The binder covers a patch of the SseB protein N-terminal domain-containing protein from Kytococcus where strands lie beside a helix and the loop that follows it. This surface offers exposed backbone, nonpolar side chains and some acidic groups. A structure prediction model supplies every structure and binding outcome below, and none has been measured.

Target sequence: MDLAMPAPNETDRLHAMTRNRGDQDTITALWKVGFALPRWWFLPAGPEGSVAPAAAEIEGVMMLLGFTSSERARHFAVEQGMIDPEQPADLLAKEPIEIVRGAGDFLTAGIKGVVMDVHISGWFAPFEGLGPMWRRATGTPLD

Starting nanobody: DVQLVESGGGLVQPGGSLRLSCAASESIDSSIAMAWYRQGPGEQRELVAVITAGLIRIYADSVKGRFTISRDNAKNMVYLLMSNLRPEDTAVYYCNRYKKTPWGQGTQVTVSS

A model of the two together, with the target as the first chain:
């Protein structure tokens, strides 16, 4: 289990800044970078033909587990003993807007929010707030 | 390598609860993720829950909020606490290392009104 930590990325720096300053502009800057990523990465869950992004219980709350890169998703899976270090990871890739648009369905399914890079920075939002954050961070409509 | 034996299944009414147990023949390495799977009549085996080395609990959509996976490495045990059971939870339940073979005999859970 001596896997090297993935290299830092911009969301790590911005998340650290939210802890130091805690203002809305810094939080919005973090989400702007996060939403601008081409893909969010997820561990697969569910039966063949119905595979969906995995959700996990984090501090008693069901959260979708998202990752800012496939390398980080793989790192998590190896660190958690889900795959051997030599194995490739079987991952799902989704555009961030797909997750935002799906917020209502996730809530109906009992998933309360999304946590990004849970084993590194762990920045998160409730699904009720994800649409408003998308609009604030990107200035674009969801429809 | 490690032998895993499932138990605790039975007949239960809808809305009821059961606790499944998975006994390992030797120490379960704390660095290995463990999982419960199930296979209903005429269906393929599906993942139900995972407990990771870091004690992160991952659940299939169909069972989240109703099932709880846990592990006790000192006792070489993995558990699945099932509550608010529904007829569609009827299946043979299997314990294993996440994404590994071979499979044990499993334990039958039948939810019937």
């Amino acid at each position: 289990m001596d896997l090297a930590m993935p290299a830092p990325n911009e969301t790590d720096r911005l998340h650290a800044m939210t802890r130091n300053r805690g203002d809305q502009d810094t939080i919005t800057a973090l989400w702007k970078v996060g939403f601008a990523l081409p893909r969010w990465w997820f561990l697969p869950a569910g039966p063949e033909g119905s595979v969906a992004p995995a959700a996990a219980e984090i501090e008693g709350v069901m959260m979708l587990l998202g990752f800012t890169s496939s390398e980080r998703a793989r790192h998590f899976a190896v660190e958690q003993g889900m795959i051997d270090p030599e194995q490739p990871a079987d991952l799902l890739a989704k555009e961030p807007i797909e997750i935002v648009r799906g917020a209502g369905d996730f809530l109906t399914a009992g998933i309360k929010g999304v946590v990004m890079d849970v084993h590194i920075s762990g920045w998160f939002a409730p699904f009720e707030g994800l649409g408003p954050m998308w609009r604030r961070a990107t200035g674009t409509p969801l429809d | 390598d490690v032998q895993l034996v499932e138990s605790g299944g039975g007949l239960v009414q809808p809305g009821g609860s059961l606790r499944l147990s998975c006994a390992a023949s030797e120490s379960i390495d704390s660095s290995i993720a463990m999982a419960w799977y199930r296979q209903g009549p005429g269906e393929q085996r599906e993942l139900v829950a995972v407990i990771t080395a870091g004690l992160i609990r991952i659940y299939a959509d169909s069972v989240k909020g109703r099932f709880t996976i846990s592990r006790d490495n000192a006792k070489n045990m993995v558990y699945l606490l099932m509550s608010n059971l529904r007829p569609e939870d009827t299946a043979v339940y299997y314990c294993n290392r996440y994404k590994k073979t071979p499979w044990g005999q499993g334990t039958q859970v039948t939810v019937s009104s």

Numbering runs sequentially along each chain rather than following an antibody scheme. The starting nanobody leans mainly on CDR2, which hydrogen-bonds to target Q80 and to the strand backbone at target A55 and E57. Residues from all three CDRs gather around target M82. Every substitution is in the binder, and each mutant is built on and compared with the baseline, the best design so far.

## Mutant 1: I58W

What happens when tryptophan replaces this CDR2 isoleucine?

Prediction: Affinity is much lower. Binder I58 rests against target M82, whereas the mutant has no reliably modelled binding position. Tryptophan is also hydrophobic, but its double ring may be too bulky here.

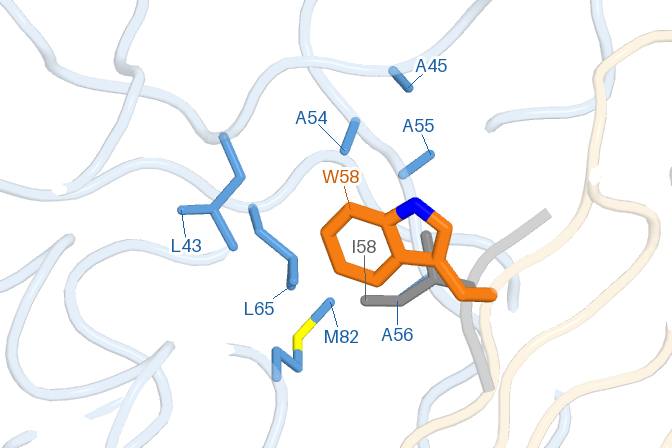
I58W near target A56, L65 and M82, with the old side chain gray, the new one orange and target residues blue. These views use one predicted model apiece and draw its polar contacts as dashes; only those that persist from model to model count as bonds in the text.

## Mutant 2: T52V/L55Y

How do valine and tyrosine fare together in CDR2?

Prediction: Computed affinity falls steeply, and the model cannot place the binder with confidence. Binder T52 hydrogen-bonds to target Q80 and packs against Q80 and M82, while binder L55 only grazes Q80. Valine has threonine's shape without its hydroxyl, a plausible cost, but the tyrosine could also be responsible.

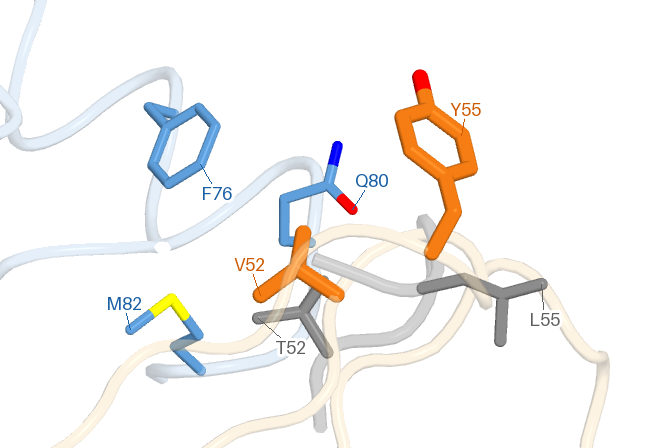
T52V/L55Y beside target F76, Q80 and M82.

## Mutant 3: R57P

What does proline do in place of this CDR2 arginine?

Prediction: Affinity is higher. The backbone hydrogen bond to target E57 survives, and the proline ring now packs against that residue. Neighboring binder I58 also gains contact with target A56. Proline restricts the backbone and may hold it in a shape that suits the target strand. R57P enters the baseline.

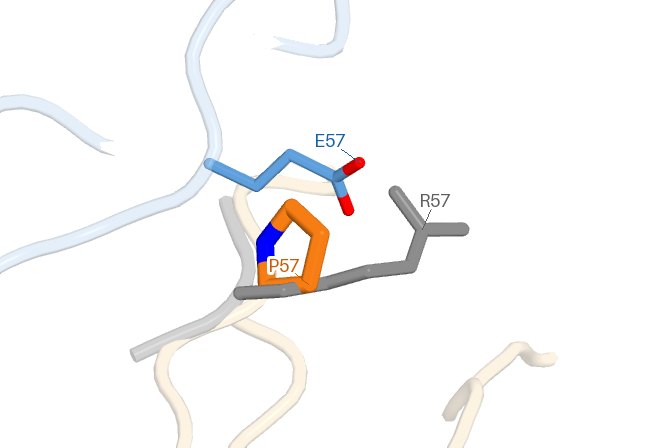
R57P next to target E57.

## Mutant 4: Y59K

How does exchanging a CDR2 tyrosine for lysine affect binding?

Prediction: The mutant has far lower computed affinity and no dependable binding position. In the current baseline, binder Y59 only brushes target A55 and E57, so its contacts do not explain the loss. The ring may support the nanobody's own structure.

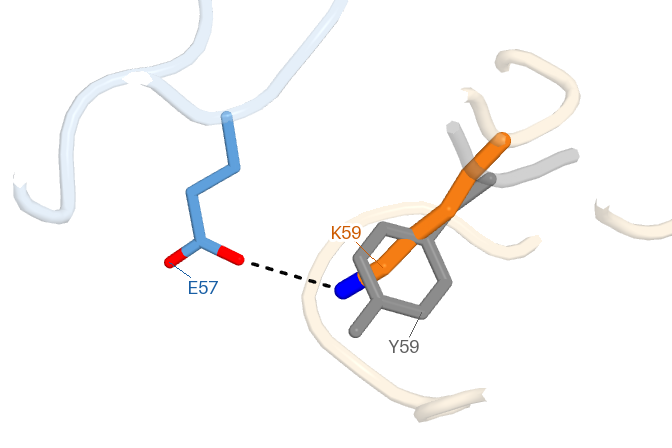
Y59K near target E57.

## Mutant 5: K99G

What follows from removing this CDR3 side chain?

Prediction: Affinity is essentially unchanged. Neither lysine nor glycine makes lasting contact with the target, which probably explains the indifference. The baseline keeps K99.

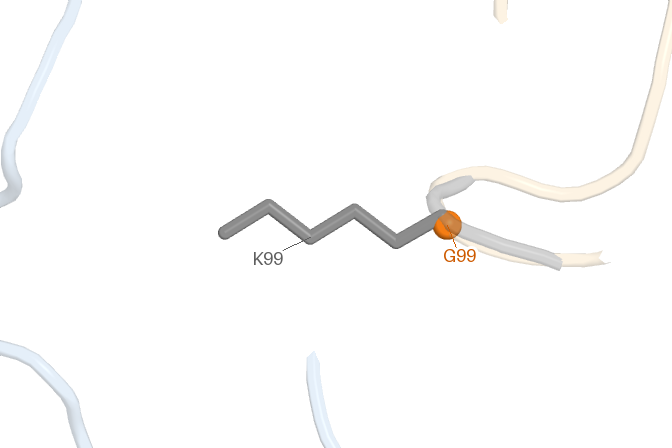
K99G, with no target residue close enough to be drawn.

## Mutant 6: T52H

What is the effect of histidine at this CDR2 position?

Prediction: Modelled affinity is much lower, and the binder's placement becomes uncertain. Histidine can form hydrogen bonds, but its ring probably cannot fit where the small threonine nestles against target Q80 and M82.

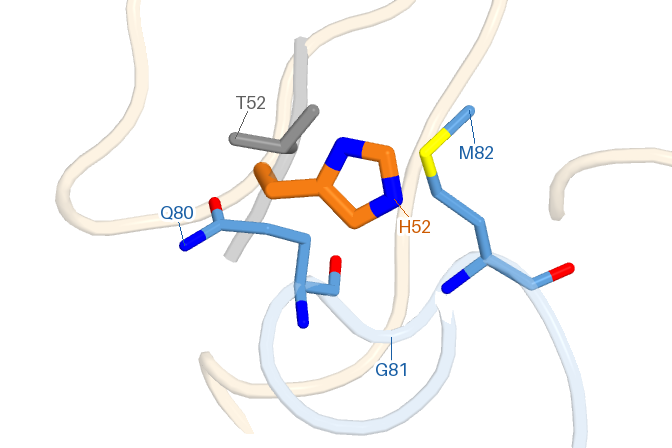
T52H, laid onto the baseline's pose, beside target Q80, G81 and M82.

## Mutant 7: I32R/L55G

What comes of arginine in CDR1 combined with glycine in CDR2?

Prediction: The pair gives higher affinity. Binder I32 hardly reaches target G81, but arginine forms a salt bridge with target D84, which also pairs with binder K100. Position 55 only skims target Q80, before and after. The new charge pair is an appealing explanation, although glycine might ease the CDR2 turn, and the effects cannot be separated. Both substitutions are carried forward.

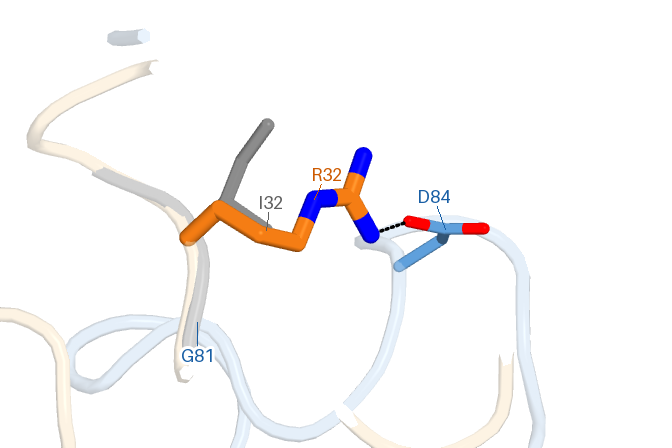
I32R near target G81 and D84.

## Mutant 8: S31N/P57L

How does the design respond to asparagine in CDR1 and leucine in CDR2?

Prediction: Affinity comes out far lower. Binder position 31 stays peripheral, grazing target Q80 and G81 as serine and only G81 as asparagine. Leucine keeps the backbone bond to target E57 but loses proline's packing there, while binder E46 picks up contact with target P47. Giving up proline's fit may be costly, though asparagine could contribute.

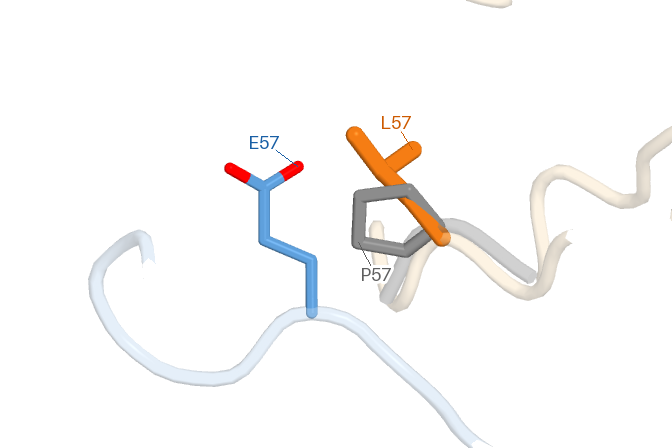
P57L next to target E57.

## Mutant 9: I58F

What happens with phenylalanine in place of this CDR2 isoleucine?

Prediction: Affinity is much higher. Isoleucine touches target A56 and M82, and phenylalanine keeps these contacts while extending to target A54, A55 and L65. Its flat ring appears to fill a hydrophobic pocket that isoleucine leaves partly empty and tryptophan may overfill. I58F joins the baseline.

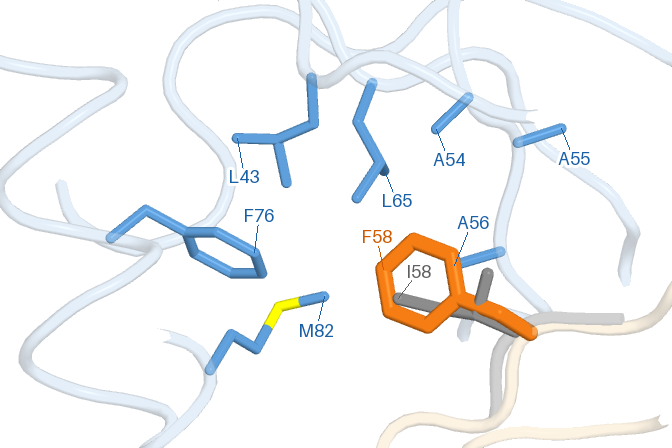
I58F among target A54, A55, A56, L65 and M82.

## Mutant 10: F58M/Y98N

What do methionine in CDR2 and asparagine in CDR3 do together?

Prediction: Far lower affinity is expected. Methionine still reaches target A56, L65 and M82 but loses A54 and A55. Asparagine, like binder Y98 before it, lies against target M82, and it adds a hydrogen bond to that residue's backbone. The new bond apparently cannot offset the loss of one or both aromatic rings.

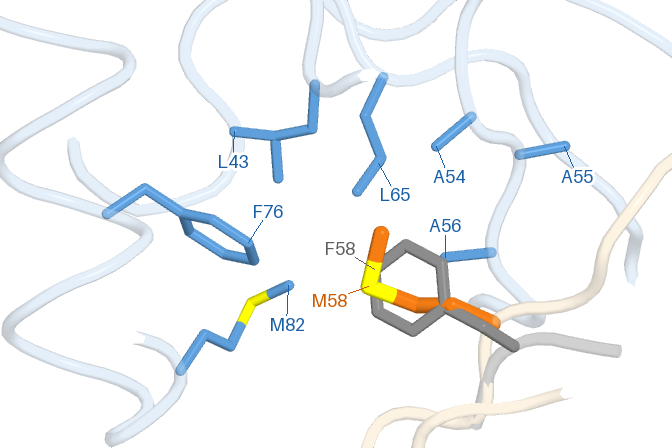
F58M among target A54, A55, A56, L65 and M82.

## Mutant 11: F58T

How does threonine compare with phenylalanine here in CDR2?

Prediction: Computed affinity drops sharply, and no convincing complex emerges. Short and partly polar, threonine probably leaves much of the pocket between target A54, L65 and M82 unfilled.

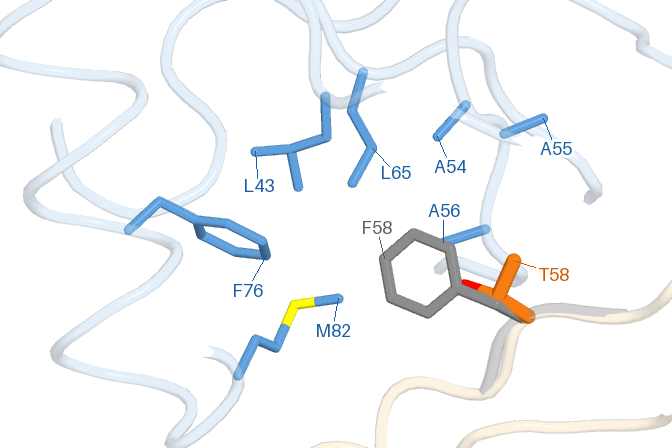
F58T, laid onto the baseline's pose, near target A54, A56, L65 and M82.

## Mutant 12: A33H

What is the result of replacing this CDR1 alanine with histidine?

Prediction: Affinity is much lower, with the binding position left unresolved. Binder A33 packs against target M82 and makes a backbone hydrogen bond with target G81. Such a close approach likely leaves room for a methyl group but not a ring.

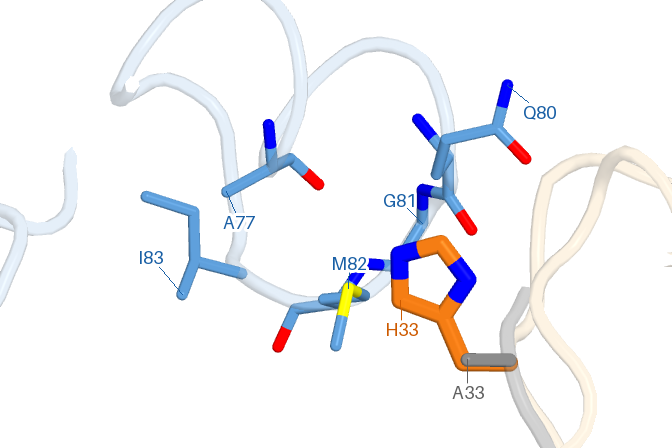
A33H, laid onto the baseline's pose, near target Q80, G81 and M82.

## Mutant 13: I56V/F58L

How do valine and leucine perform at these CDR2 positions?

Prediction: Together they yield far lower affinity. Binder I56 packs against target F76, whereas valine merely brushes target A56, I58 and Q80. Leucine retains only target A56 from phenylalanine's pocket. The salt bridge from binder K100 to target D84 disappears, while binder Y59 engages target A55 and M62 and binder E46 meets target P47. Reduced packing at either position may let the binder shift.

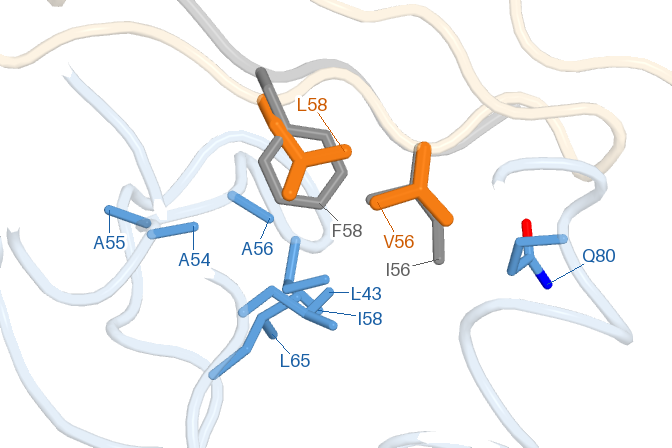
I56V/F58L near target A56, I58, L65 and Q80.

## Mutant 14: Y98R

What does arginine do in place of this CDR3 tyrosine?

Prediction: Modelled affinity is much lower. Tyrosine lies against target M82, but arginine scarcely touches it. Aromatic rings pair well with methionine, and a flexible, charged chain seems a poor replacement.

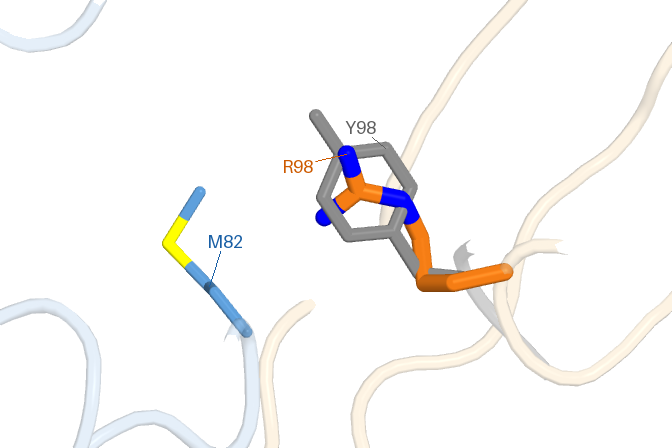
Y98R beside target M82.

## Mutant 15: A53N/F58I

What is the combined effect of asparagine and isoleucine in CDR2?

Prediction: This mutant's affinity is far lower. Asparagine preserves alanine's backbone bond and packing with target Q80 and adds a hydrogen bond to the backbone of target E79. Isoleucine keeps target A56 and M82 but gives up A54, A55 and L65. Reversing I58F likely accounts for much of the loss, leaving asparagine's own effect unknown.

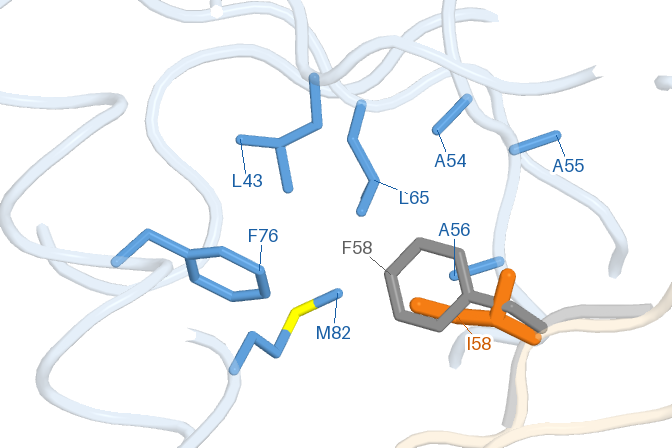
F58I among target A54, A55, A56, L65 and M82.

## Mutant 16: T52L

How does leucine fare in place of this CDR2 threonine?

Prediction: Affinity is much lower, and the model finds no trustworthy arrangement. Leucine cannot reproduce threonine's hydrogen bond to target Q80 and may crowd target M82. Alongside the valine and histidine mutants, this suggests that the position needs both small size and a hydroxyl.

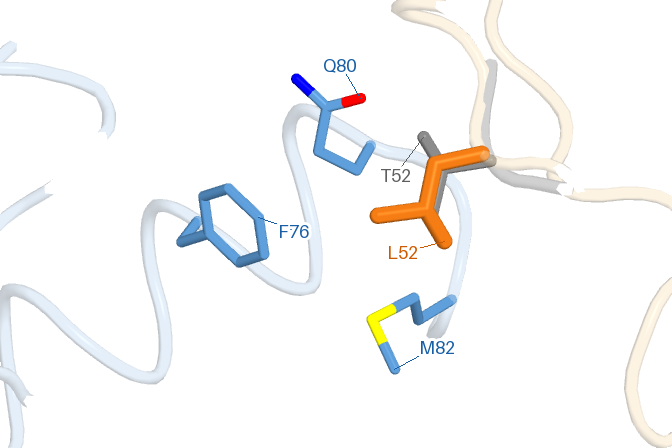
T52L beside target F76, Q80 and M82.

## The resulting design

The best design is mutant 9, which carries I32R/L55G/R57P/I58F. Its predicted affinity is far higher than the starting nanobody's, and its interface is modelled with confidence.

Final sequence: DVQLVESGGGLVQPGGSLRLSCAASESIDSSRAMAWYRQGPGEQRELVAVITAGGIPFYADSVKGRFTISRDNAKNMVYLLMSNLRPEDTAVYYCNRYKKTPWGQGTQVTVSS

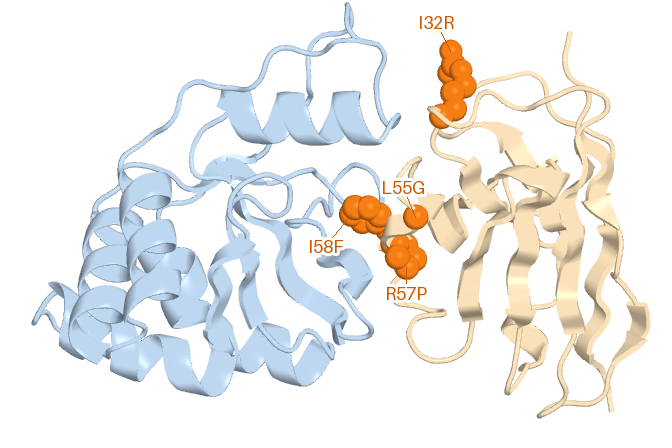
The whole final complex, with the target pale blue, the binder pale orange and side chains that differ from the start shown as orange spheres.

## What this target wants

The predictions favor a binder that surrounds target M82 with closely fitting side chains. Phenylalanine at binder position 58 fills the pocket formed with target A54, A55, A56 and L65, tyrosine at 98 rests on M82, and a small alanine at 33 lets the backbone approach target G81.

Around this core, they favor threonine at 52 to hydrogen-bond with target Q80 and proline at 57 against target E57. The best design also has isoleucine at 56 on target F76 and positive charges at 32 and 100 facing target D84, though their individual contributions remain untested.

The predictions argue against larger residues at binder positions 33 and 52, tryptophan or nonaromatic residues at 58, arginine at 98 and lysine at 59. In these models, an added peripheral hydrogen bond does not make up for thinner packing in the core.